User: The target is a dynein light chain roadblock protein from Anaeramoeba flamelloides: MTNNEFEIEKQNKESYQAIEVTLKRVSTQPGFVGLVAITEKGQIIKSTFEEQEEAEKYALYLSHFIKQASNTVDALKEGDEVSFLRMRTKREEILIIPGDKYTLIVISDPNRIKERKF

The starting minibinder is: NDFFDKLSDDVAKDLLILMIANLFKIWMAVKNGGTPEEIEEAIEKFKEKLEEFFEEEGVSEEVREETYDFLFN

In silico complex, binder last:
Amino acid sequence: MTNNEFEIEKQNKESYQAIEVTLKRVSTQPGFVGLVAITEKGQIIKSTFEEQEEAEKYALYLSHFIKQASNTVDALKEGDEVSFLRMRTKREEILIIPGDKYTLIVISDPNRIKERKF
Amino acid sequence: NDFFDKLSDDVAKDLLILMIANLFKIWMAVKNGGTPEEIEEAIEKFKEKLEEFFEEEGVSEEVREETYDFLFN
Repeated sequence: MTNNEFEIEKQNKESYQAIEVTLKRVSTQPGFVGLVAITEKGQIIKSTFEEQEEAEKYALYLSHFIKQASNTVDALKEGDEVSFLRMRTKREEILIIPGDKYTLIVISDPNRIKERKF
Repeated sequence: NDFFDKLSDDVAKDLLILMIANLFKIWMAVKNGGTPEEIEEAIEKFKEKLEEFFEEEGVSEEVREETYDFLFN
């Protein structure tokens, strides 16, 4: 490993640590429930859920759902794509952000933010 | 961090999502062995999206500064 390669690797490790810290700080904000990132095939790349089974459930059902949404959009206008999908359920809000290499799924609980609501 | 409390619920939620999505994009670039230049480009694109968001939502200068400090310091 040359000195330049060592310095590049060191800089990348420091950047990775900084990003991880910032992601963790964001994850402590009220209303954030969890994040799951998946491949096109539904394989989990990263999850913030403590229970693996919970992350797997989101990955399984939402990977299927987004594929159907993509097919629907393309059928309505050829070549069109989903840029993002936001669903509000009785219990949570589910945001799906498709991308070229991965799909990001963010779960939030708007009721956690509204503690003072009547 | 109390700067989220200075925003309306809708704006705070959208900011949180914008932050998560773009921080994760940078995380992916780093994890996949991106060059320092590629990582800096991803960071600069995030900053551009933040500026567009701040202008669109009319976010105060105080909140903008607190957001930058939270994310980048």

Where do they meet?

Reply: The binder's first helix lies across target helices and strands, covering hydrophobic residues such as Ile19, Val26, Leu95 and Val106, with the target's Arg86, Arg88 and Glu93 alongside. Its N-terminal loop reaches the target's Gln29, and its third helix meets Arg25. Every structure and binding change described here is computed, not measured.

User: Are F4H and D9P in the binder neutral for binding?

Reply: Yes, they are predicted to be about neutral. His4 keeps the old phenylalanine's contact with the target's Gln29 and adds a hydrogen bond, while Pro9 sits closer to the target's Lys114. These bring no clear advantage, so the starting design remains the parent, the best design so far.

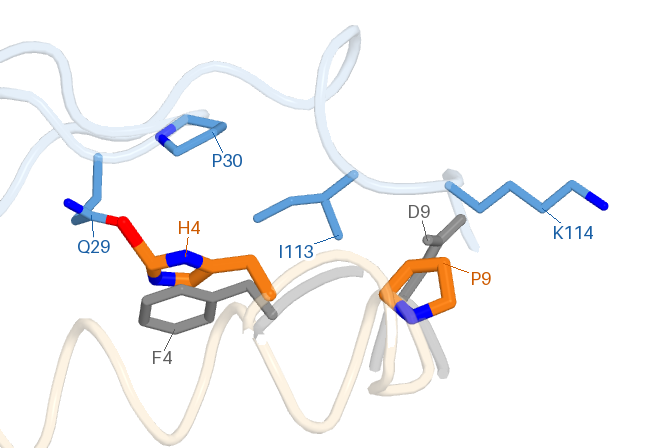
F4H and D9P near the target's Gln29 and Lys114, with old side chains gray, new ones orange and target residues blue. Only one of the repeated predictions is pictured each time, with dashes for its possible hydrogen bonds; the text follows the consensus of the predictions, so the two can differ.

User: Explain what F4M with A21E does to binding.

Reply: The pair enhances predicted binding and becomes the parent. Met4 still lies against the target's Gln29, while Glu21 in the first helix reaches Ile97 and Leu104, which alanine only grazed. The binder's Asp5 also gains a salt bridge to the target's Arg116. Fuller coverage may help, but neither replacement can take sole credit.

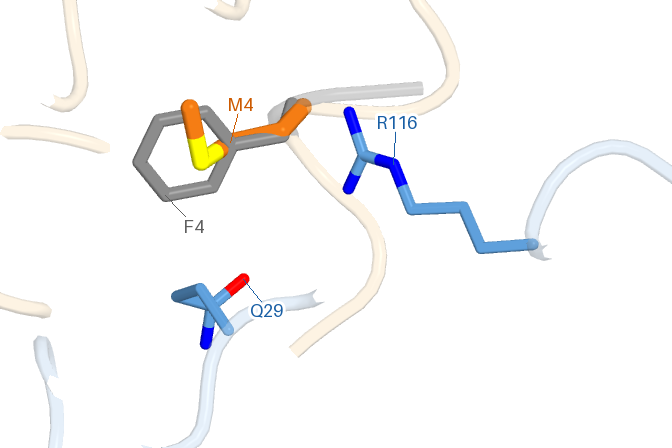
F4M with the target's Gln29 and Arg116.

User: Describe how the K13E, L23H candidate binds compared with the parent.

Reply: It is predicted to bind far more weakly and is discarded. Glu13 trades a salt bridge with the target's Glu93 for likely repulsion, despite a new hydrogen bond to Ser108. The polar His23 keeps contact with the target's Thr22 but loses Ile19, Leu23 and Val26.

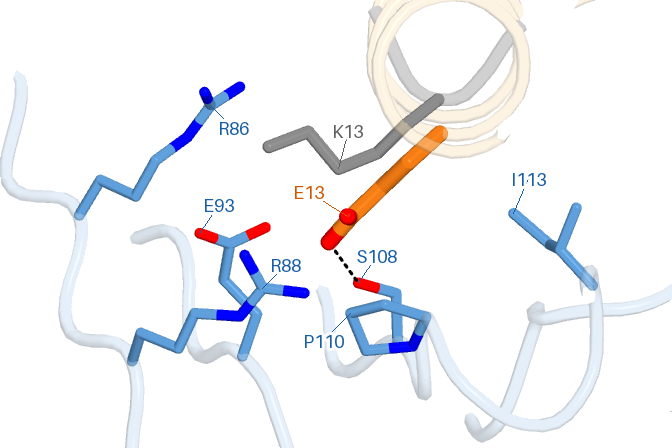
K13E with the target's Arg86, Arg88, Glu93 and Ser108.

User: Assume A12M, K25I and G33E are introduced. Is binding predicted to drop?

Reply: Yes, it is, and the parent stays. None of these positions makes substantial target contact before or after. Elsewhere, the binder's Asp5 loses the target's Arg116 and its Ile17 loses Val106, but the contacts do not show why.

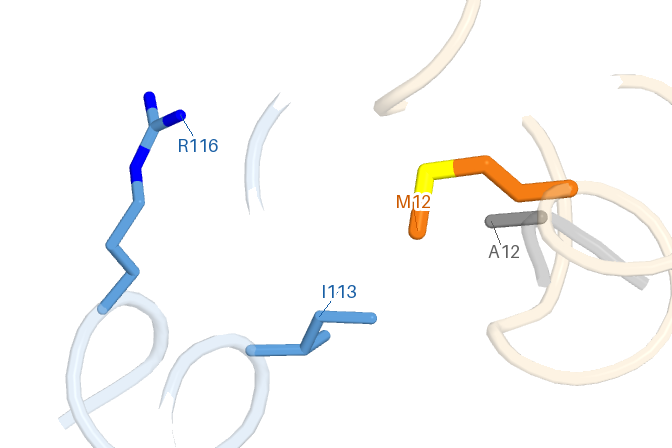
A12M with the target's Ile113 and Arg116.

User: Is K13G with F70H a neutral change?

Reply: No, it is predicted to be detrimental and is not kept. Glycine has no side chain to pair with the target's Glu93. His70, in the third helix, retains the backbone hydrogen bond to the target's Arg25 and adds a bond to Gln29, but gives up the hydrophobic contact with Val26. Either loss could matter.

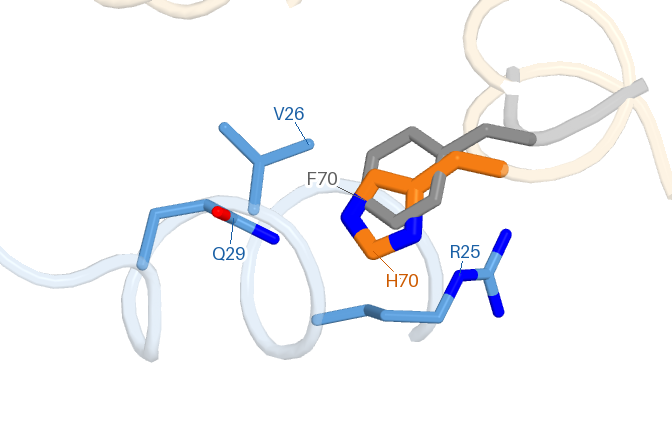
F70H with the target's Arg25, Val26 and Gln29.

User: What do I17V, I20K and L23Q do to binding?

Reply: They severely impair predicted binding, leaving no reliable placement for the binder, so the parent stands. The original residues cover the target's hydrophobic center, including Val26, Phe32, Leu95 and Val106. Shortening one and putting charged or polar groups at the others probably spoils that fit.

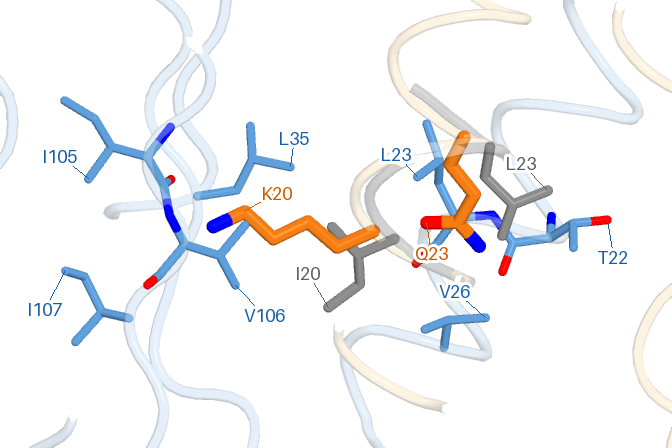
I20K and L23Q, overlaid on the parent's pose, with the target's Leu23, Val26 and Val106.

User: How does the I17Y, W27Y candidate compare with the parent?

Reply: It is predicted to bind more tightly and becomes the parent. Tyr17 keeps isoleucine's contacts with the target's Leu95 and Val106, reaches Arg86, and hydrogen bonds to Glu93 and Ser108. A ring tipped with a hydroxyl seems to suit this border between hydrophobic and polar surface. Tyr27 stays against the target's Ile19 and Lys46, hydrogen bonding to Tyr16 where tryptophan bonded to Glu20.

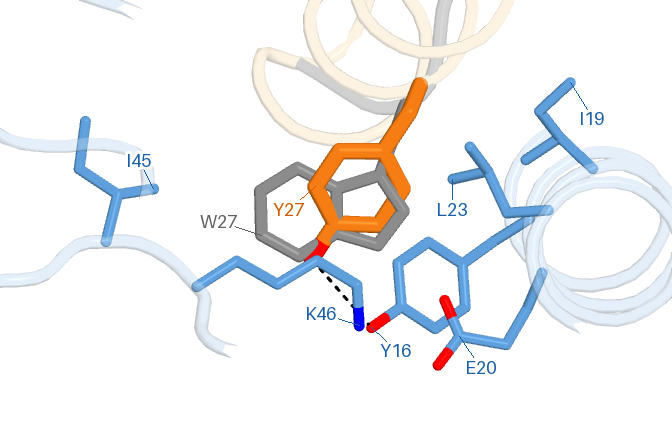
W27Y with the target's Tyr16, Ile19, Glu20 and Lys46.

User: With D2S, D5Y and K31R, is binding predicted to drop?

Reply: No, it is predicted to rise, and all three are carried forward. Neither N-terminal aspartate holds the target steadily in the parent. Now Ser2 hydrogen bonds to the target's Gln29 and touches Pro30, while Tyr5 rests against Pro30 and Ile113, plausibly anchoring the loop. Arg31, like the lysine before it, only brushes the target.

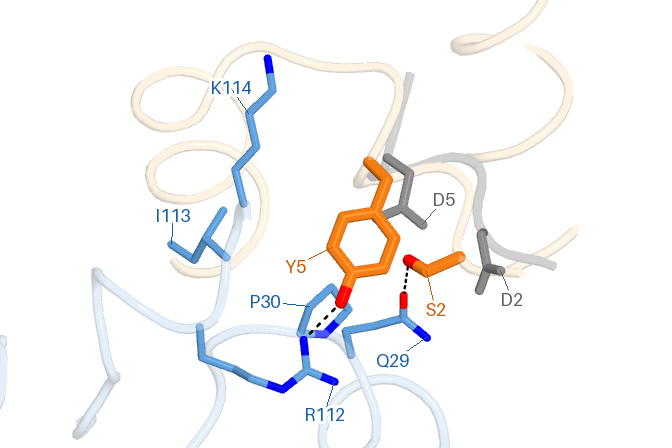
D5Y and D2S with the target's Gln29, Pro30 and Ile113.

User: Is F24M with Y27Q neutral?

Reply: No, it is predicted to be highly detrimental, with no dependable binding arrangement, and is dropped. In the parent, Phe24 fills the area around the target's Leu35, Tyr102 and Leu104, and Tyr27 covers Tyr16 and Ile19. Flexible chains may be unable to stand in for both rings at once.

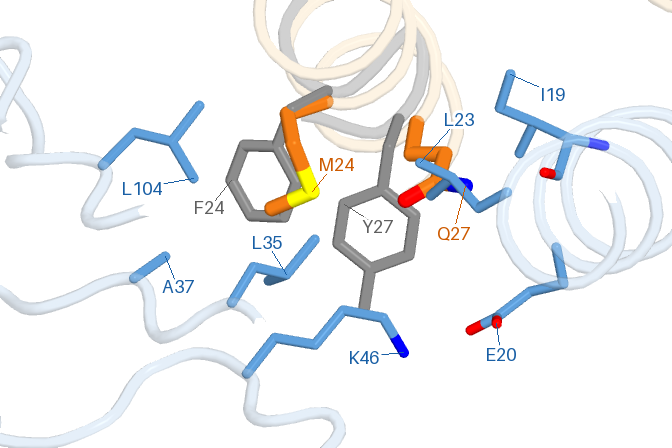
F24M and Y27Q, overlaid on the parent's pose, with the target's Ile19, Leu35 and Leu104.

User: Explain the effect of Y17D with F70Y.

Reply: They greatly impair predicted binding, so the parent stays. Asp17 forms a salt bridge with the target's Arg86, but sits near the like-charged Glu93 and loses Val106 and Ser108. Tyr70 keeps Arg25 and Val26 and adds hydrogen bonds, which makes position 17 the likelier cause. The binder's Ser2 and Tyr5 also leave the target's Pro30.

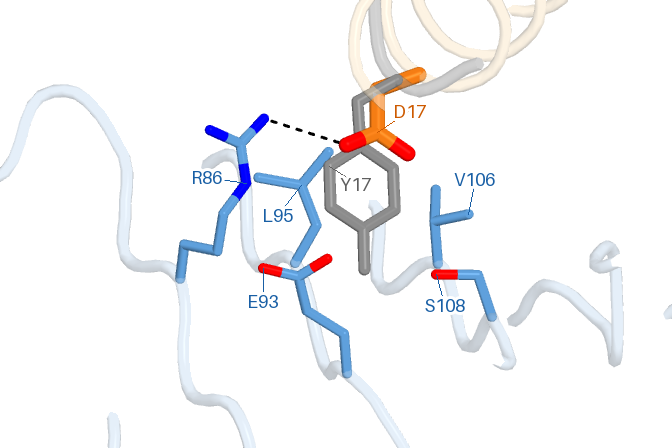
Y17D with the target's Arg86, Glu93, Val106 and Ser108.

User: Describe how a candidate with D9E, L23W and F24M binds.

Reply: It is predicted to bind far more weakly than the parent, with no trustworthy pose, and is set aside. Tryptophan may be too bulky where leucine fits against the target's Thr22 and Val26. The removal of the binder's Phe24 ring, and the longer acid at position 9 beside the target's Lys114, prevent any single attribution.

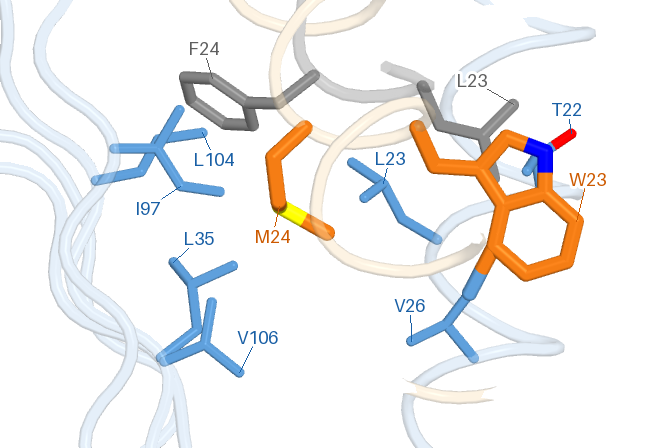
F24M and L23W with the target's Thr22, Val26, Leu35 and Leu104.

User: Suppose S8Q and E21V go in. Is binding predicted to fall?

Reply: No, it is predicted to stay about level, and the parent is retained. Position 8 has no lasting target contact either way. Val21 touches the target's Ile97 as glutamate does, suggesting that the charge there is dispensable.

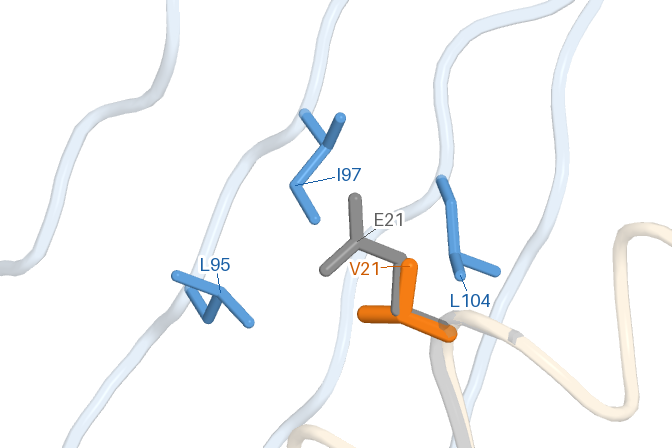
E21V with the target's Leu95, Ile97 and Leu104.

User: Are K13R, F24I, P36Q and F70L neutral together?

Reply: No, they are predicted to be beneficial, giving a new parent. Arg13 preserves the salt bridge to the target's Glu93. Ile24 keeps Leu35, Tyr102 and Leu104 and exchanges Ala37 and Lys46 for the target's Leu23, so a ring is not essential here. Leu70 keeps phenylalanine's contacts, and Gln36 makes no steady ones. The binder's Ile20 also reaches the target's Leu35, so a snugger hydrophobic fit is one possible explanation.

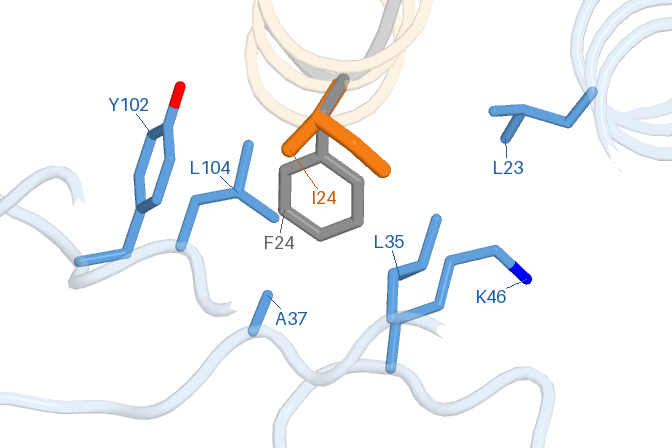
F24I with the target's Leu23, Leu35, Tyr102 and Leu104.

User: What does Y5A with Y17E do?

Reply: It sharply impairs predicted binding and is rejected. Ala5 loses the ring's contacts with the target's Pro30 and Arg112. Glu17 behaves like aspartate, pairing with the target's Arg86 but facing Glu93 and losing Val106 and Ser108. That salt bridge appears to be poor compensation.

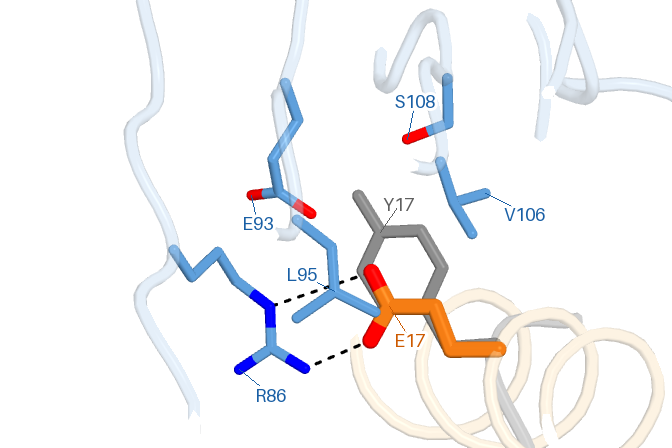
Y17E with the target's Arg86, Glu93, Val106 and Ser108.

User: How does the Y5D, Y17L, E21A candidate bind relative to the parent?

Reply: It is predicted to bind more weakly, so the parent holds. Leu17 covers the target's Leu95 and Val106 but cannot hydrogen bond to Glu93 or Ser108. Asp5 only skims Pro30, and Ala21 falls back from Ile97. Keeping a hydrophobic residue at 17 may explain why the loss is milder than with the acids.

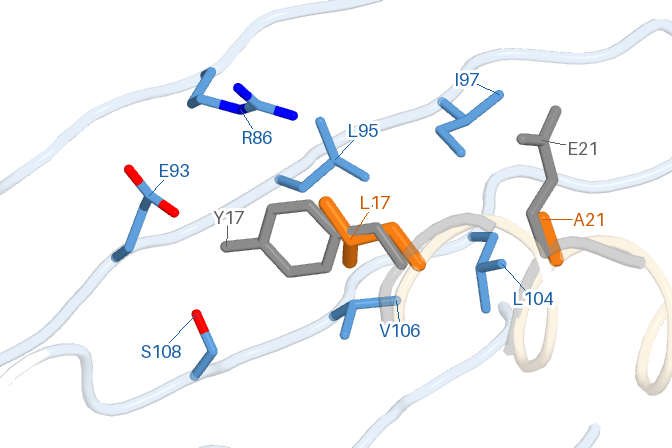
Y17L and E21A with the target's Glu93, Leu95, Ile97 and Ser108.

User: Assume Y5G and L70P are made. Is binding predicted to drop?

Reply: Yes, steeply, and with no convincing pose the candidate is abandoned. Glycine removes the ring that meets the target's Pro30 and Arg112. Proline may distort the third helix, where the binder's Leu70 touches the target's Val26 and hydrogen bonds through its backbone to Arg25.

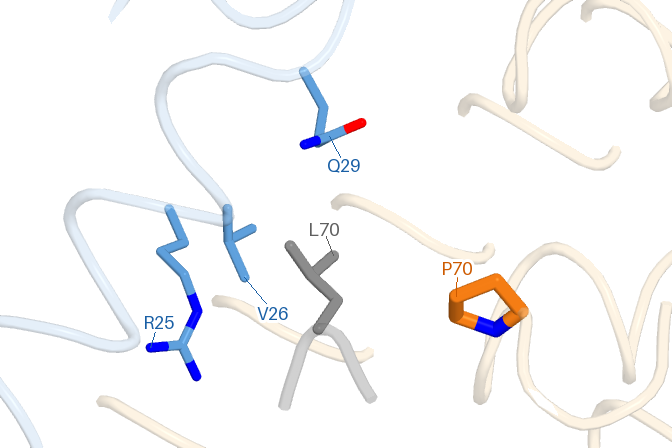
L70P, overlaid on the parent's pose, with the target's Arg25, Val26 and Gln29.

User: Is the combination of S2R, R13D and L71F neutral?

Reply: No, it is predicted to be strongly detrimental and is not adopted. Arg2 loses serine's hold on the target's Gln29 and Pro30. Asp13 gains a salt bridge to Arg88 but turns the pairing with Glu93 into likely repulsion. Phe71 reaches the target's Thr22 more fully than leucine, apparently without making up the difference.

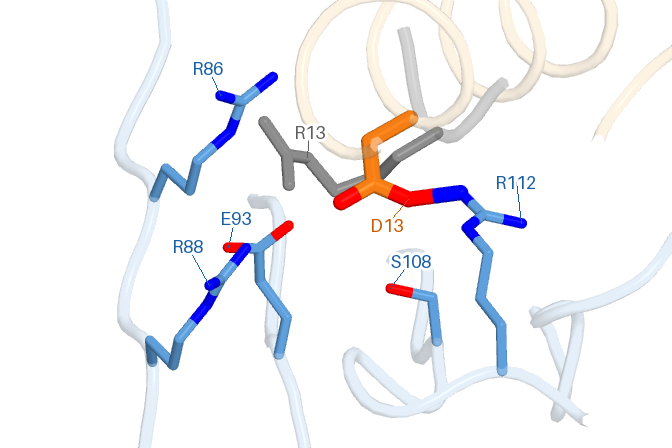
R13D with the target's Arg86, Arg88 and Glu93.

User: Explain what I20L, I24F and V30I do.

Reply: They leave predicted binding about unchanged, and the parent stays. Leu20 touches the same target residues as isoleucine, Phe24 regains Ala37 and Lys46 while losing Leu23, and Ile30 adds Ile19. These hydrophobic exchanges seem tolerated as a set. Phenylalanine returns at no clear cost, which cautions against crediting F24I alone for the earlier gain.

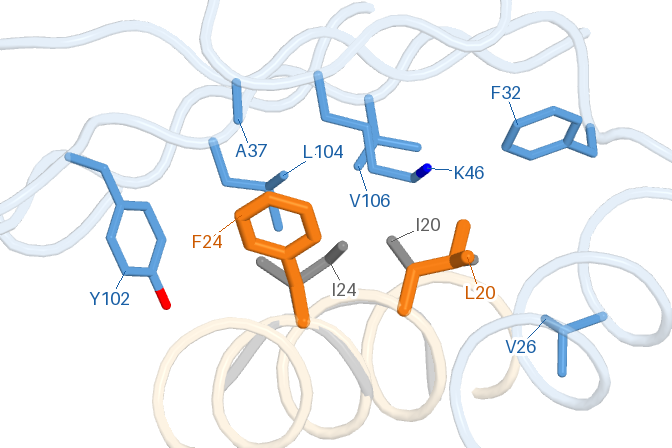
I24F and I20L with the target's Val26, Phe32, Ala37 and Lys46.

User: Describe how the Y5S, L16A candidate binds.

Reply: It is predicted to bind much more weakly than the parent and is discarded. Ser5 no longer holds the target's Pro30 or Arg112, and Ala16 loses leucine's contact with Phe32. Both side chains are probably too short to cover these neighboring target loops.

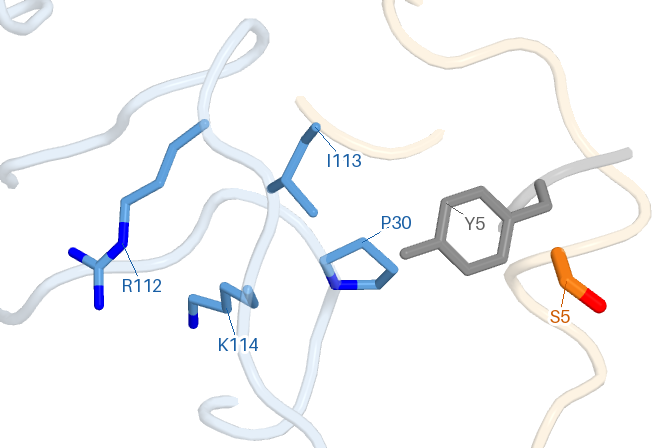
Y5S with the target's Pro30 and Arg112.

User: Which design is best overall?

Reply: The current parent, carrying D2S, F4M, D5Y, K13R, I17Y, A21E, F24I, W27Y, K31R, P36Q and F70L. It has a confidently modelled interface and is predicted to bind far better than the start. Its sequence is: NSFMYKLSDDVARDLLYLMIENLIKIYMAVRNGGTQEEIEEAIEKFKEKLEEFFEEEGVSEEVREETYDLLFN

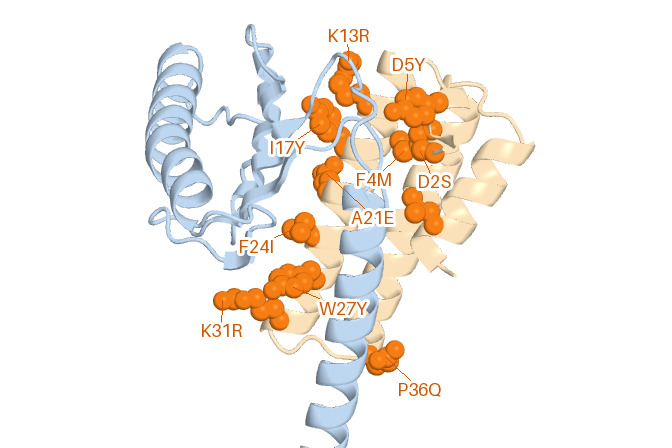
The final complex, with the target pale blue, the binder pale orange and side chains changed from the start as orange spheres.

User: What does this target want from a binder?

Reply: The predictions favor a hydrophobic first-helix face, with leucine at 16 and 23, isoleucine or leucine at 20, isoleucine or phenylalanine at 24, and an aromatic residue at 27. They favor tyrosine at 17, spanning the target's Leu95, Val106, Glu93 and Ser108, and a positive charge at 13 for Glu93. At the edges, Ser2 and Tyr5 cover the target's Pro30 loop, and a hydrophobic residue at 70 meets Arg25 and Val26.

They disfavor acids at 13 or 17 despite the nearby target arginines, polar residues at 20 or 23, tryptophan at 23, methionine at 24, small side chains at 5 or 16, and proline at 70. Every candidate combines replacements, so each single-position preference is an inference.